# Reading side-chain swaps in a minibinder for SurA

The target is the PpiC domain of the chaperone SurA from Hahella chejuensis: AEEYHLAHILIALPENPSDAQRKEAESKVEKIRSQLDQGVDFKQLAITYSDASTATQGGDLGWRKPDQVPSLFADVAPKLAPGQTSEPIRNSSGVHFVAMLE

The starting design is a 66-residue minibinder: SFLRRLSPSAQRSERDFALIIGTLQFDLMLRLMRRRNGGPDARPSRRQIREARRAARKAARDILFP

Predicted complex (target, then binder):
């Protein structure tokens, strides 16, 4: 497709997180993965779990041309089918999920 | 560099996402520092604000310069 409608979840971790902070974050990641497997809507999970400012809008990143997809998701997002969510993507800010809404 | 290879529109889009991530890291750091200072109503020191800004800039840089 010429454009991707993407949504995003971030489970944030501080710089140099403690073991407890890492464990809490991974617990949330597993809860998200489990609920995705059960068919819970990605936007609802973003409202519940995402630390990003977009959470109140269901993590919605809007429609993005291929070169407007955040570089963090550039290799993953084009491979997602409509309705599909990525595996967890980890970077220095925490654990991310990206979904292709349509 | 990675950014300079993108169109102006794509550069703006990448910077917008980096800003979202940086802003979140700033807010996270301030929340953690308030807990250290005695709860959510405690005000951060100037040093703590500088530390939160540094963390935010690093998080944004990690997006822009992978």
């Amino acid at each position: 497709a010429e454009e991707y409608h993407l949504a995003h979840i971030l489970i944030a971790l501080p710089e140099n997180p403690s073991d407890a902070q890492r464990k809490e974050a991974e617990s949330k990641v597993e809860k998200i993965r489990s609920q995705l497997d059960q068919g819970v809507d990605f936007k609802q999970l973003a409202i519940t779990y995402s630390d990003a400012s977009t959470a109140t809008q269901g993590g919605d990143l809007g429609w993005r041309k291929p070169d407007q997809v955040p570089s963090l998701f550039a290799d993953v997002a084009p491979k997602l089918a409509p309705g599909q969510t990525s595996e967890p993507i980890r970077n220095s800010s925490g654990v991310h999920f990206v979904a292709m809404l349509e | 560099s990675f950014l300079r290879r993108l169109s102006p529109s794509a550069q703006r889009s990448e910077r917008d996402f980096a800003l979202i991530i940086g802003t979140l890291q700033f807010d996270l750091m301030l929340r953690l520092m308030r807990r250290r200072n005695g709860g959510p109503d405690a005000r951060p020191s100037r040093r703590q604000i500088r530390e939160a800004r540094r963390a935010a800039r690093k998080a944004a840089r990690d997006i822009l310069f992978p």

The binder's first helix lies across target strand residues His8, Leu10 and Ala12. One end meets the target's Asp67 to Phe73 stretch, and the other reaches the target loops around Pro14 and Asp51. The second helix touches target Glu15 and Ser92. Below, target residues are marked as such, and all others belong to the binder.

Nothing here is measured in a laboratory: the structures and all effects on binding are a model's predictions. Each mutant is compared with the parent sequence, meaning the best design so far.

## Mutant 1

What follows from swapping arginine 54 to tyrosine and aspartate 62 to glutamate? In the second helix, Arg54 has no lasting target contact, while Asp62 hydrogen-bonds to target Ser92.

The pair is predicted to weaken binding, and the model cannot place the mutant reliably. Glutamate's extra length may spoil the hydrogen bond, but neither swap is tested alone.

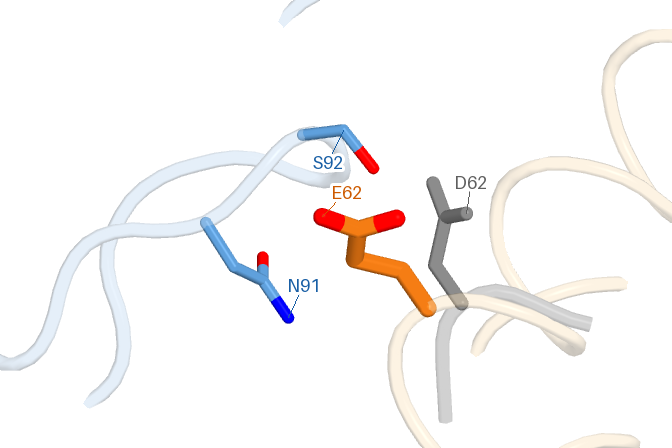
Aspartate 62 to glutamate, with the old side chain gray, the new one orange, and target Asn91 and Ser92 blue. Each close-up shows one of several predicted models, with close polar atoms joined by dashes; a bond that most other predictions lack is treated as absent in the text.

## Mutant 2

How do serine 9 to leucine and serine 13 to glutamate fare? Both first-helix serines hydrogen-bond to target Gln68, and Ser13 also bonds to target Arg64.

The predicted loss is large, with no dependable binding position. Leucine's side chain cannot hydrogen-bond, and glutamate may be too long for this polar patch.

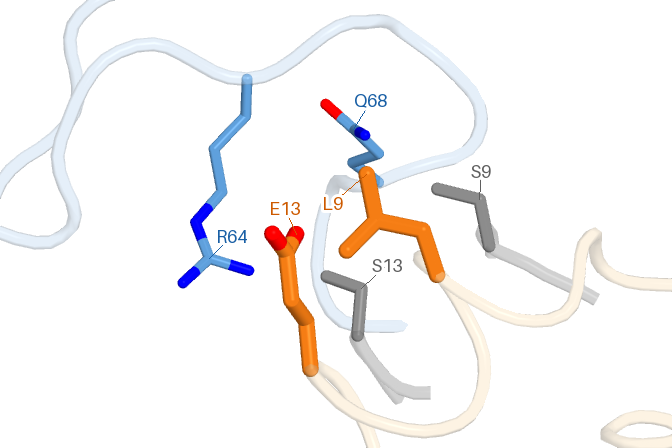
Serine 9 to leucine and serine 13 to glutamate beside target Arg64 and Gln68.

## Mutant 3

What about glutamate 14 to methionine with isoleucine 21 to tyrosine, both in the first helix? Glu14 hydrogen-bonds to the backbone and side chain of target Ser71. Ile21 grazes target His8, Leu10, Ser93 and His96.

This mutant is far less likely to bind, by the model, and its placement is uncertain. Methionine probably forfeits the Ser71 bonds, while tyrosine may crowd the target's strands.

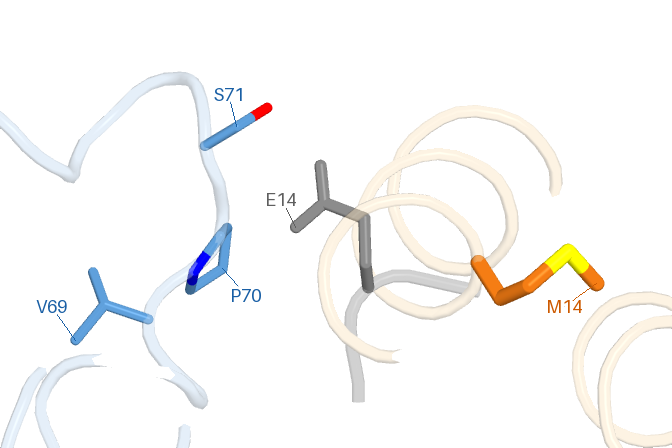
Glutamate 14 to methionine near target Val69, Pro70 and Ser71.

## Mutant 4

What happens with isoleucine 21 to tyrosine and leucine 24 to tyrosine? A turn beyond the lightly engaged Ile21, Leu24 rests against target Leu10, Ala12, Asp51 and Ala52.

The mutant underperforms badly in silico and yields no trustworthy complex. There may be too little room here for added aromatic rings.

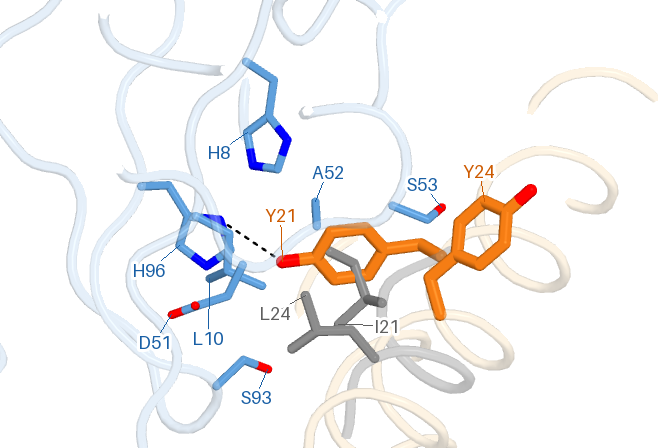
Isoleucine 21 and leucine 24 to tyrosine among target His8, Leu10, Asp51 and Ala52.

## Mutant 5

What comes of glutamate 14 to phenylalanine plus arginine 54 to valine? Glu14 bonds to target Ser71, whereas Arg54 has no regular partner on the target.

Binding is predicted to weaken sharply, and the interface is unresolved. Losing glutamate's hydrogen bonds is a plausible cause, though valine, a poor helix former, could contribute.

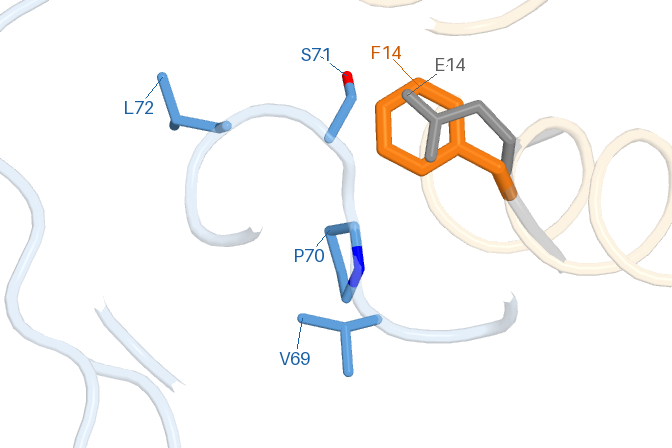
Glutamate 14 to phenylalanine, laid onto the parent's pose near target Pro70, Ser71 and Leu72.

## Mutant 6

How does the binder respond to phenylalanine 17 to arginine and aspartate 62 to asparagine? First-helix Phe17 nestles against target His8, Pro70 and Phe73, and Asp62 bonds to target Ser92.

A large predicted loss follows, without a credible docked structure. Charged arginine probably suits this mostly nonpolar pocket poorly, although asparagine's share is unknown.

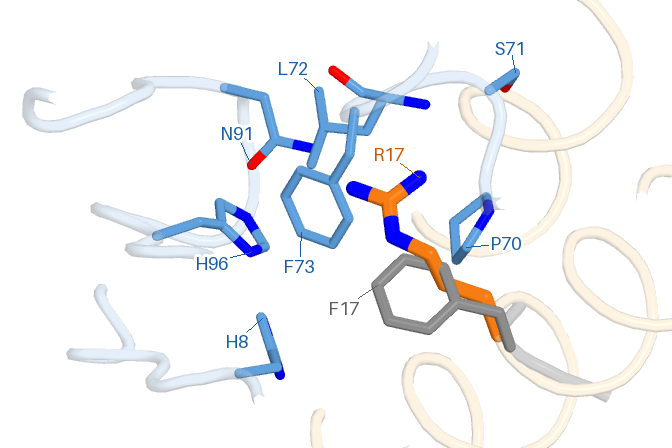
Phenylalanine 17 to arginine, overlaid on the parent's pose by target His8, Pro70 and Phe73.

## Mutant 7

What do aspartate 16 to glutamate and methionine 29 to tyrosine do? In the first helix, Asp16 has no persistent target contact, and Met29 just brushes target Pro14.

They are predicted to strengthen binding, and both enter the parent sequence. Glu16 forms a salt bridge with target Arg64. Tyr29 lies against target Pro14 and hydrogen-bonds to the backbone of target Glu15. Gln25 also gains packing and a backbone hydrogen bond at target Ser93. Glutamate's longer reach and tyrosine's fit against a proline ring may both help.

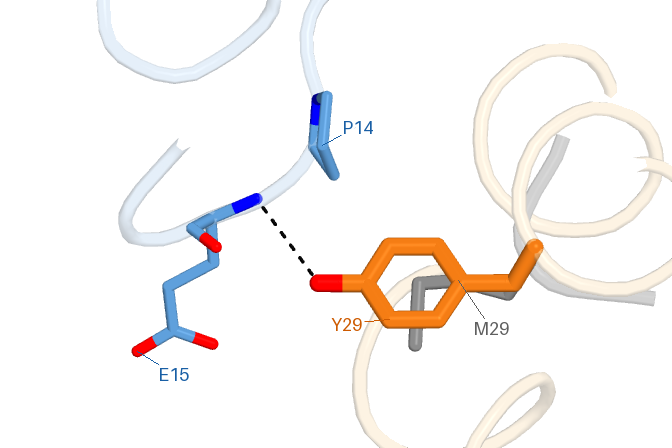
Methionine 29 to tyrosine beside target Pro14 and Glu15.

## Mutant 8

What about phenylalanine 2 to threonine with arginine 47 to alanine? Phe2, in the opening loop, leans on target Ser71, while second-helix Arg47 has no stable target contact.

The predicted gain is large, and both swaps carry forward. Neither new residue steadily touches the target. Ile20 now meets target Thr56, and Leu24 leaves target Leu10, but these shifts do not clearly explain the gain.

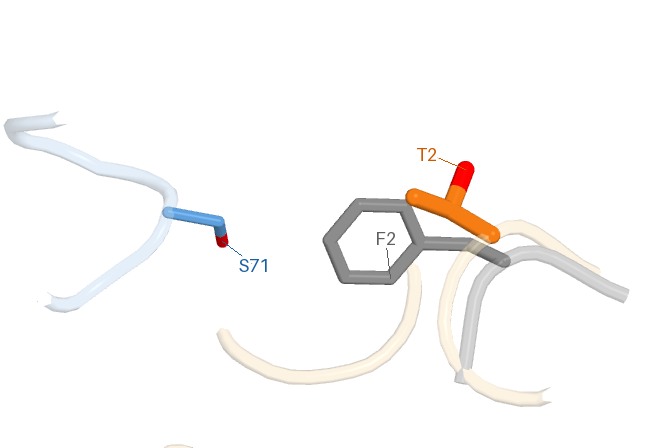
Phenylalanine 2 to threonine near target Ser71.

## Mutant 9

Does isoleucine 63 to threonine matter? This second-helix residue only skims target Leu72 and Asn91.

The single swap makes binding far less likely, by the model, and leaves the placement uncertain. Such light contacts hardly explain that. Isoleucine may instead support the binder's own helix packing.

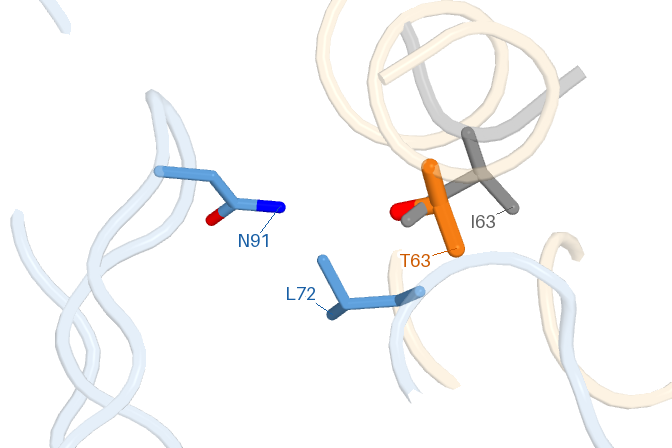
Isoleucine 63 to threonine beside target Leu72 and Asn91.

## Mutant 10

How does glutamate 14 to histidine fare, given glutamate's hydrogen bonds to target Ser71?

It underperforms in silico. His14 bonds to the backbone of target Asp67 and touches target Pro70, but the Ser71 bonds disappear. So do Ser7's hydrogen bond to target Asp67 and Arg31's salt bridge to target Asp51. Together with mutants 3 and 5, this suggests that the target's Ser71 loop prefers a carboxylate.

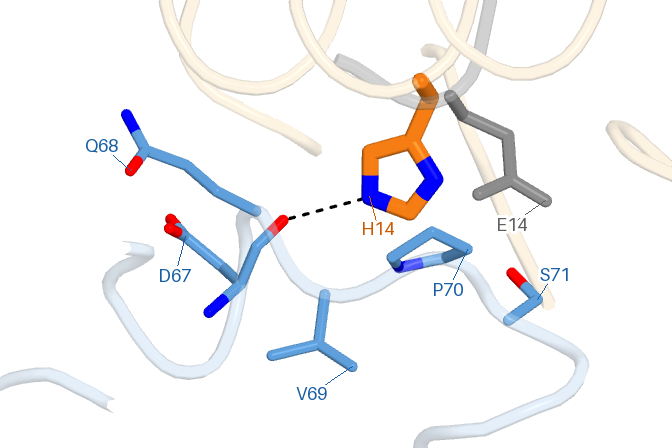
Glutamate 14 to histidine near target Asp67, Pro70 and Ser71.

## Mutant 11

What follows from glutamine 25 to isoleucine and leucine 32 to lysine? In the first helix, Gln25 hydrogen-bonds to the backbones of target Leu13 and Ser93, and Leu32 rests on target Pro14.

Predicted binding weakens greatly, with no reliable complex. Isoleucine lacks glutamine's bonding amide, and lysine brings charge to a nonpolar contact, so either could be responsible.

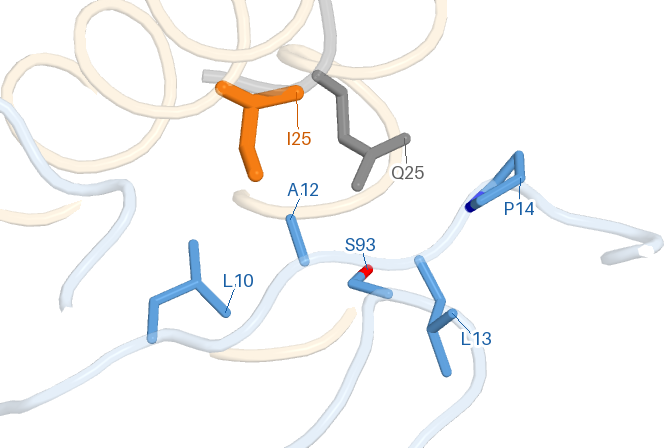
Glutamine 25 to isoleucine among target Leu13, Pro14 and Ser93.

## Mutant 12

What does phenylalanine 17 to tyrosine do, adding a hydroxyl to the ring that meets target His8, Pro70 and Phe73?

The result is a large predicted loss. Yet Tyr17 keeps that packing, reaches target Leu61 and hydrogen-bonds to target His8 and His96. Leu24 gains target Leu10 and Ala12, while Ile20 loses target Thr56. The contacts alone do not explain the loss. Burying the hydroxyl may cost more than its new bonds repay.

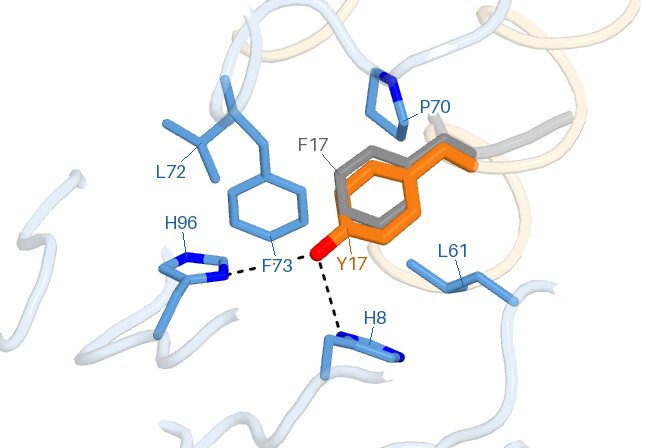
Phenylalanine 17 to tyrosine among target His8, Leu61, Pro70, Phe73 and His96.

## Mutant 13

What happens with leucine 24 to lysine and glutamine 25 to tyrosine? Leu24 sits against target Asp51 and Ala52, and Gln25 bonds to the target backbone at Leu13 and Ser93.

The mutant underperforms severely in silico and cannot be placed with confidence. Lysine may fit poorly despite the nearby acid, and tyrosine probably cannot reproduce glutamine's bonds.

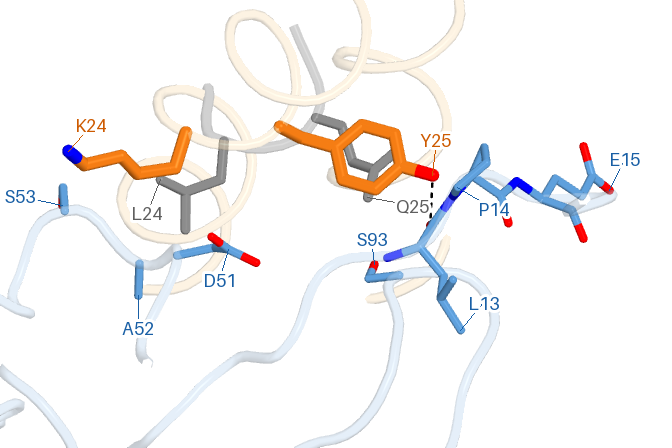
Leucine 24 to lysine and glutamine 25 to tyrosine near target Leu13, Asp51, Ala52 and Ser93.

## Mutant 14

Does arginine 15 to leucine matter, at a first-helix position without lasting target contact?

It is predicted to weaken binding. Leu15 also stays unengaged, while Leu24 gains target Leu10 and Ile20 loses target Thr56. These contacts offer no clear cause, though an exposed position may favor a polar residue.

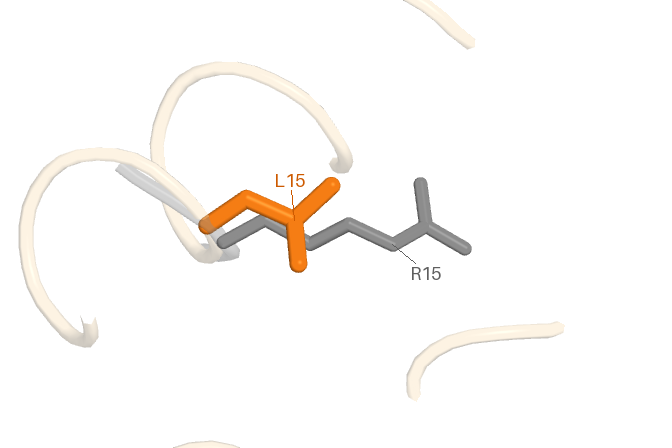
Arginine 15 to leucine, with no target residue close enough to draw.

## Mutant 15

How do phenylalanine 17 to arginine and leucine 24 to phenylalanine fare? Phe17 contacts target His8, Pro70 and Phe73, and Leu24 contacts target Asp51 and Ala52.

By the model, binding is much less likely, and no convincing arrangement emerges. Buried charge at 17 and extra bulk at 24 are both plausible reasons.

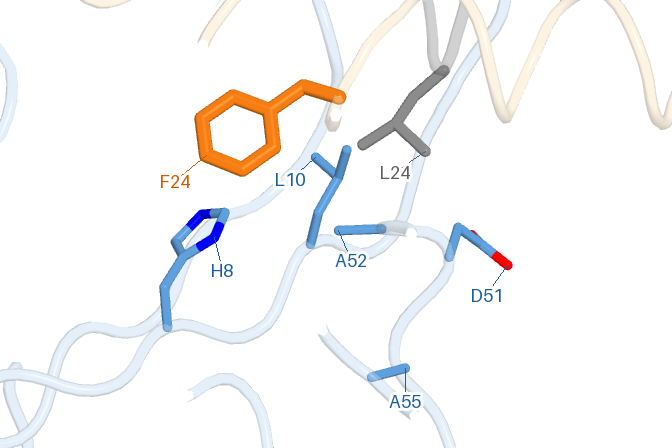
Leucine 24 to phenylalanine near target Leu10, Asp51 and Ala52.

## Mutant 16

What comes of arginine 31 to lysine? This first-helix arginine forms a salt bridge with target Asp51.

The swap brings a predicted loss. Lys31 keeps the charge but scarcely reaches the aspartate, suggesting that arginine's length and broad charged tip matter.

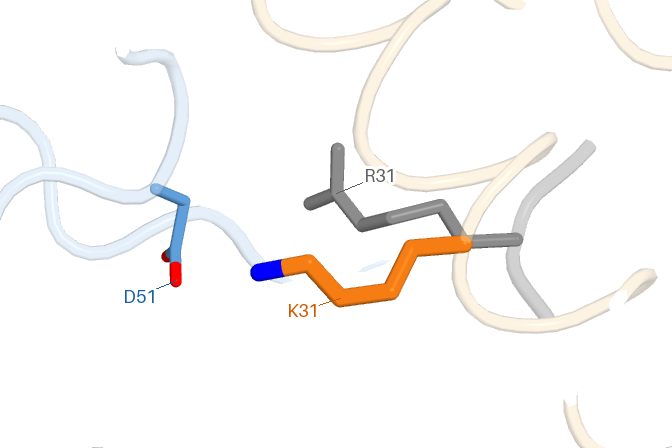
Arginine 31 to lysine beside target Asp51.

## Mutant 17

What does leucine 24 to alanine do, shortening the side chain that rests on target Asp51 and Ala52?

This mutant outperforms in silico and becomes the parent sequence. Ala24 only grazes target Leu10, Asp51 and Ala52, and Ile20 moves from target Thr56 to target Thr54. A small, helix-favoring residue may let the helix settle more comfortably.

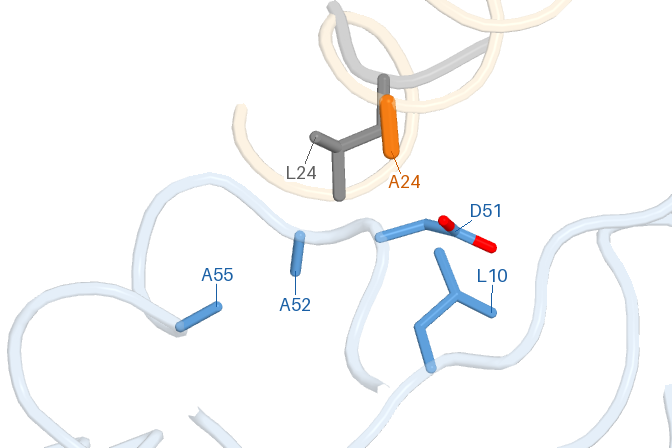
Leucine 24 to alanine near target Leu10, Asp51 and Ala52.

## Mutant 18

What about leucine 6 to methionine, at a loop position with no regular target contact?

Predicted binding is essentially unchanged, so the parent sequence keeps Leu6. Met6 finds no steady partner either, which probably explains the indifference.

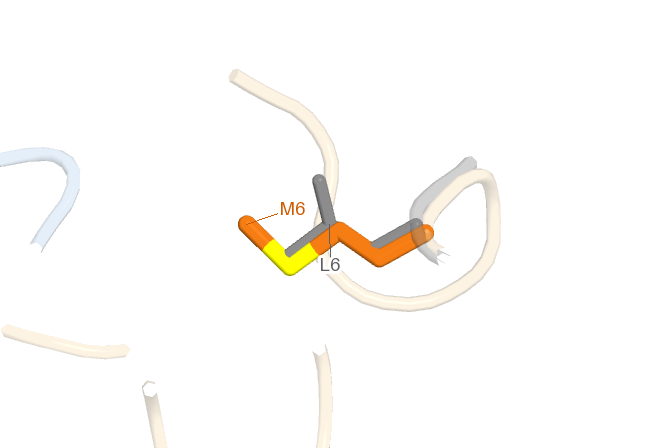
Leucine 6 to methionine, with no target residue near enough to show.

## Mutant 19

What follows from alanine 24 to isoleucine and arginine 31 to glycine? Ala24 lightly touches target Leu10, Asp51 and Ala52, while Arg31 pairs with target Asp51.

The swaps are predicted to weaken binding. Ile24 packs against those same residues, but the salt bridge vanishes, Ile20 leaves target Thr54, and Asp62 sits near the like-charged target Glu15. The lost bridge, glycine's flexibility or renewed bulk at 24 could each contribute.

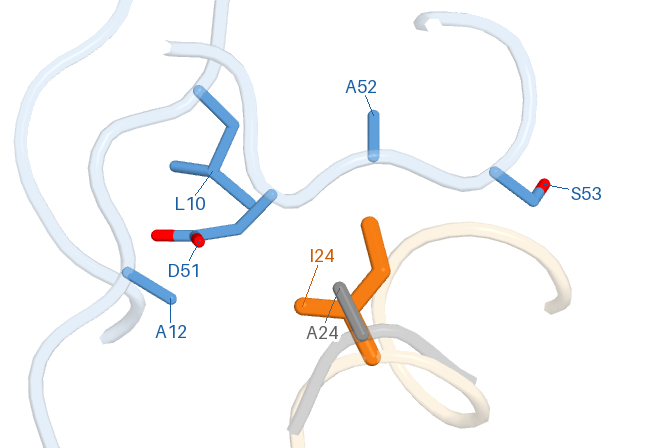
Alanine 24 to isoleucine among target Leu10, Asp51 and Ala52.

## What this target wants

The best design overall is mutant 17: STLRRLSPSAQRSEREFALIIGTAQFDLYLRLMRRRNGGPDARPSRAQIREARRAARKAARDILFP

It carries Thr2, Glu16, Ala24, Tyr29 and Ala47. It far outperforms the start in silico, and its interface is predicted with confidence.

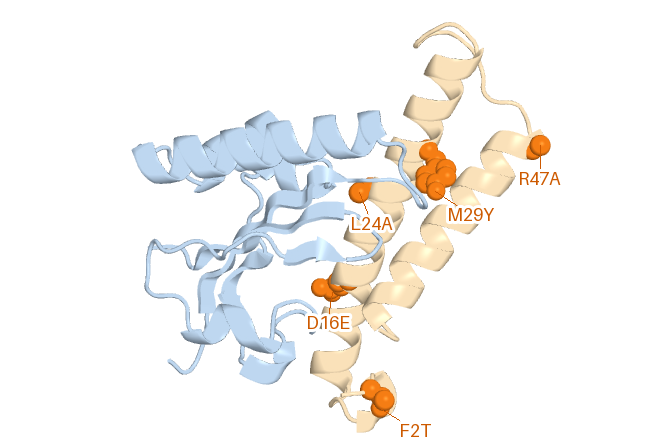
The final complex, with the target pale blue, the binder pale orange and side chains that differ from the start as orange spheres.

The predictions favor an interface carried mainly by the first helix. They prefer phenylalanine at 17 against target His8, Pro70 and Phe73, a carboxylate at 14 for target Ser71, arginine at 31 for target Asp51, and a small residue at 24.

Paired swaps give less direct support for small polar residues at 9 and 13 near target Gln68, glutamine at 25 for the target backbone, and Tyr29 and Leu32 joining Leu28 around target Pro14. Thr2, Glu16 and Ala47 likewise have support only from pairs. In the second helix, Lys58 pairs with target Glu15 and Asp62 bonds to target Ser92.

The predictions disfavor a hydroxyl at 17, and probably charge there or bulk at 21 and 24. They also favor keeping Arg15 and Ile63, so a residue with little target contact is not necessarily free to change.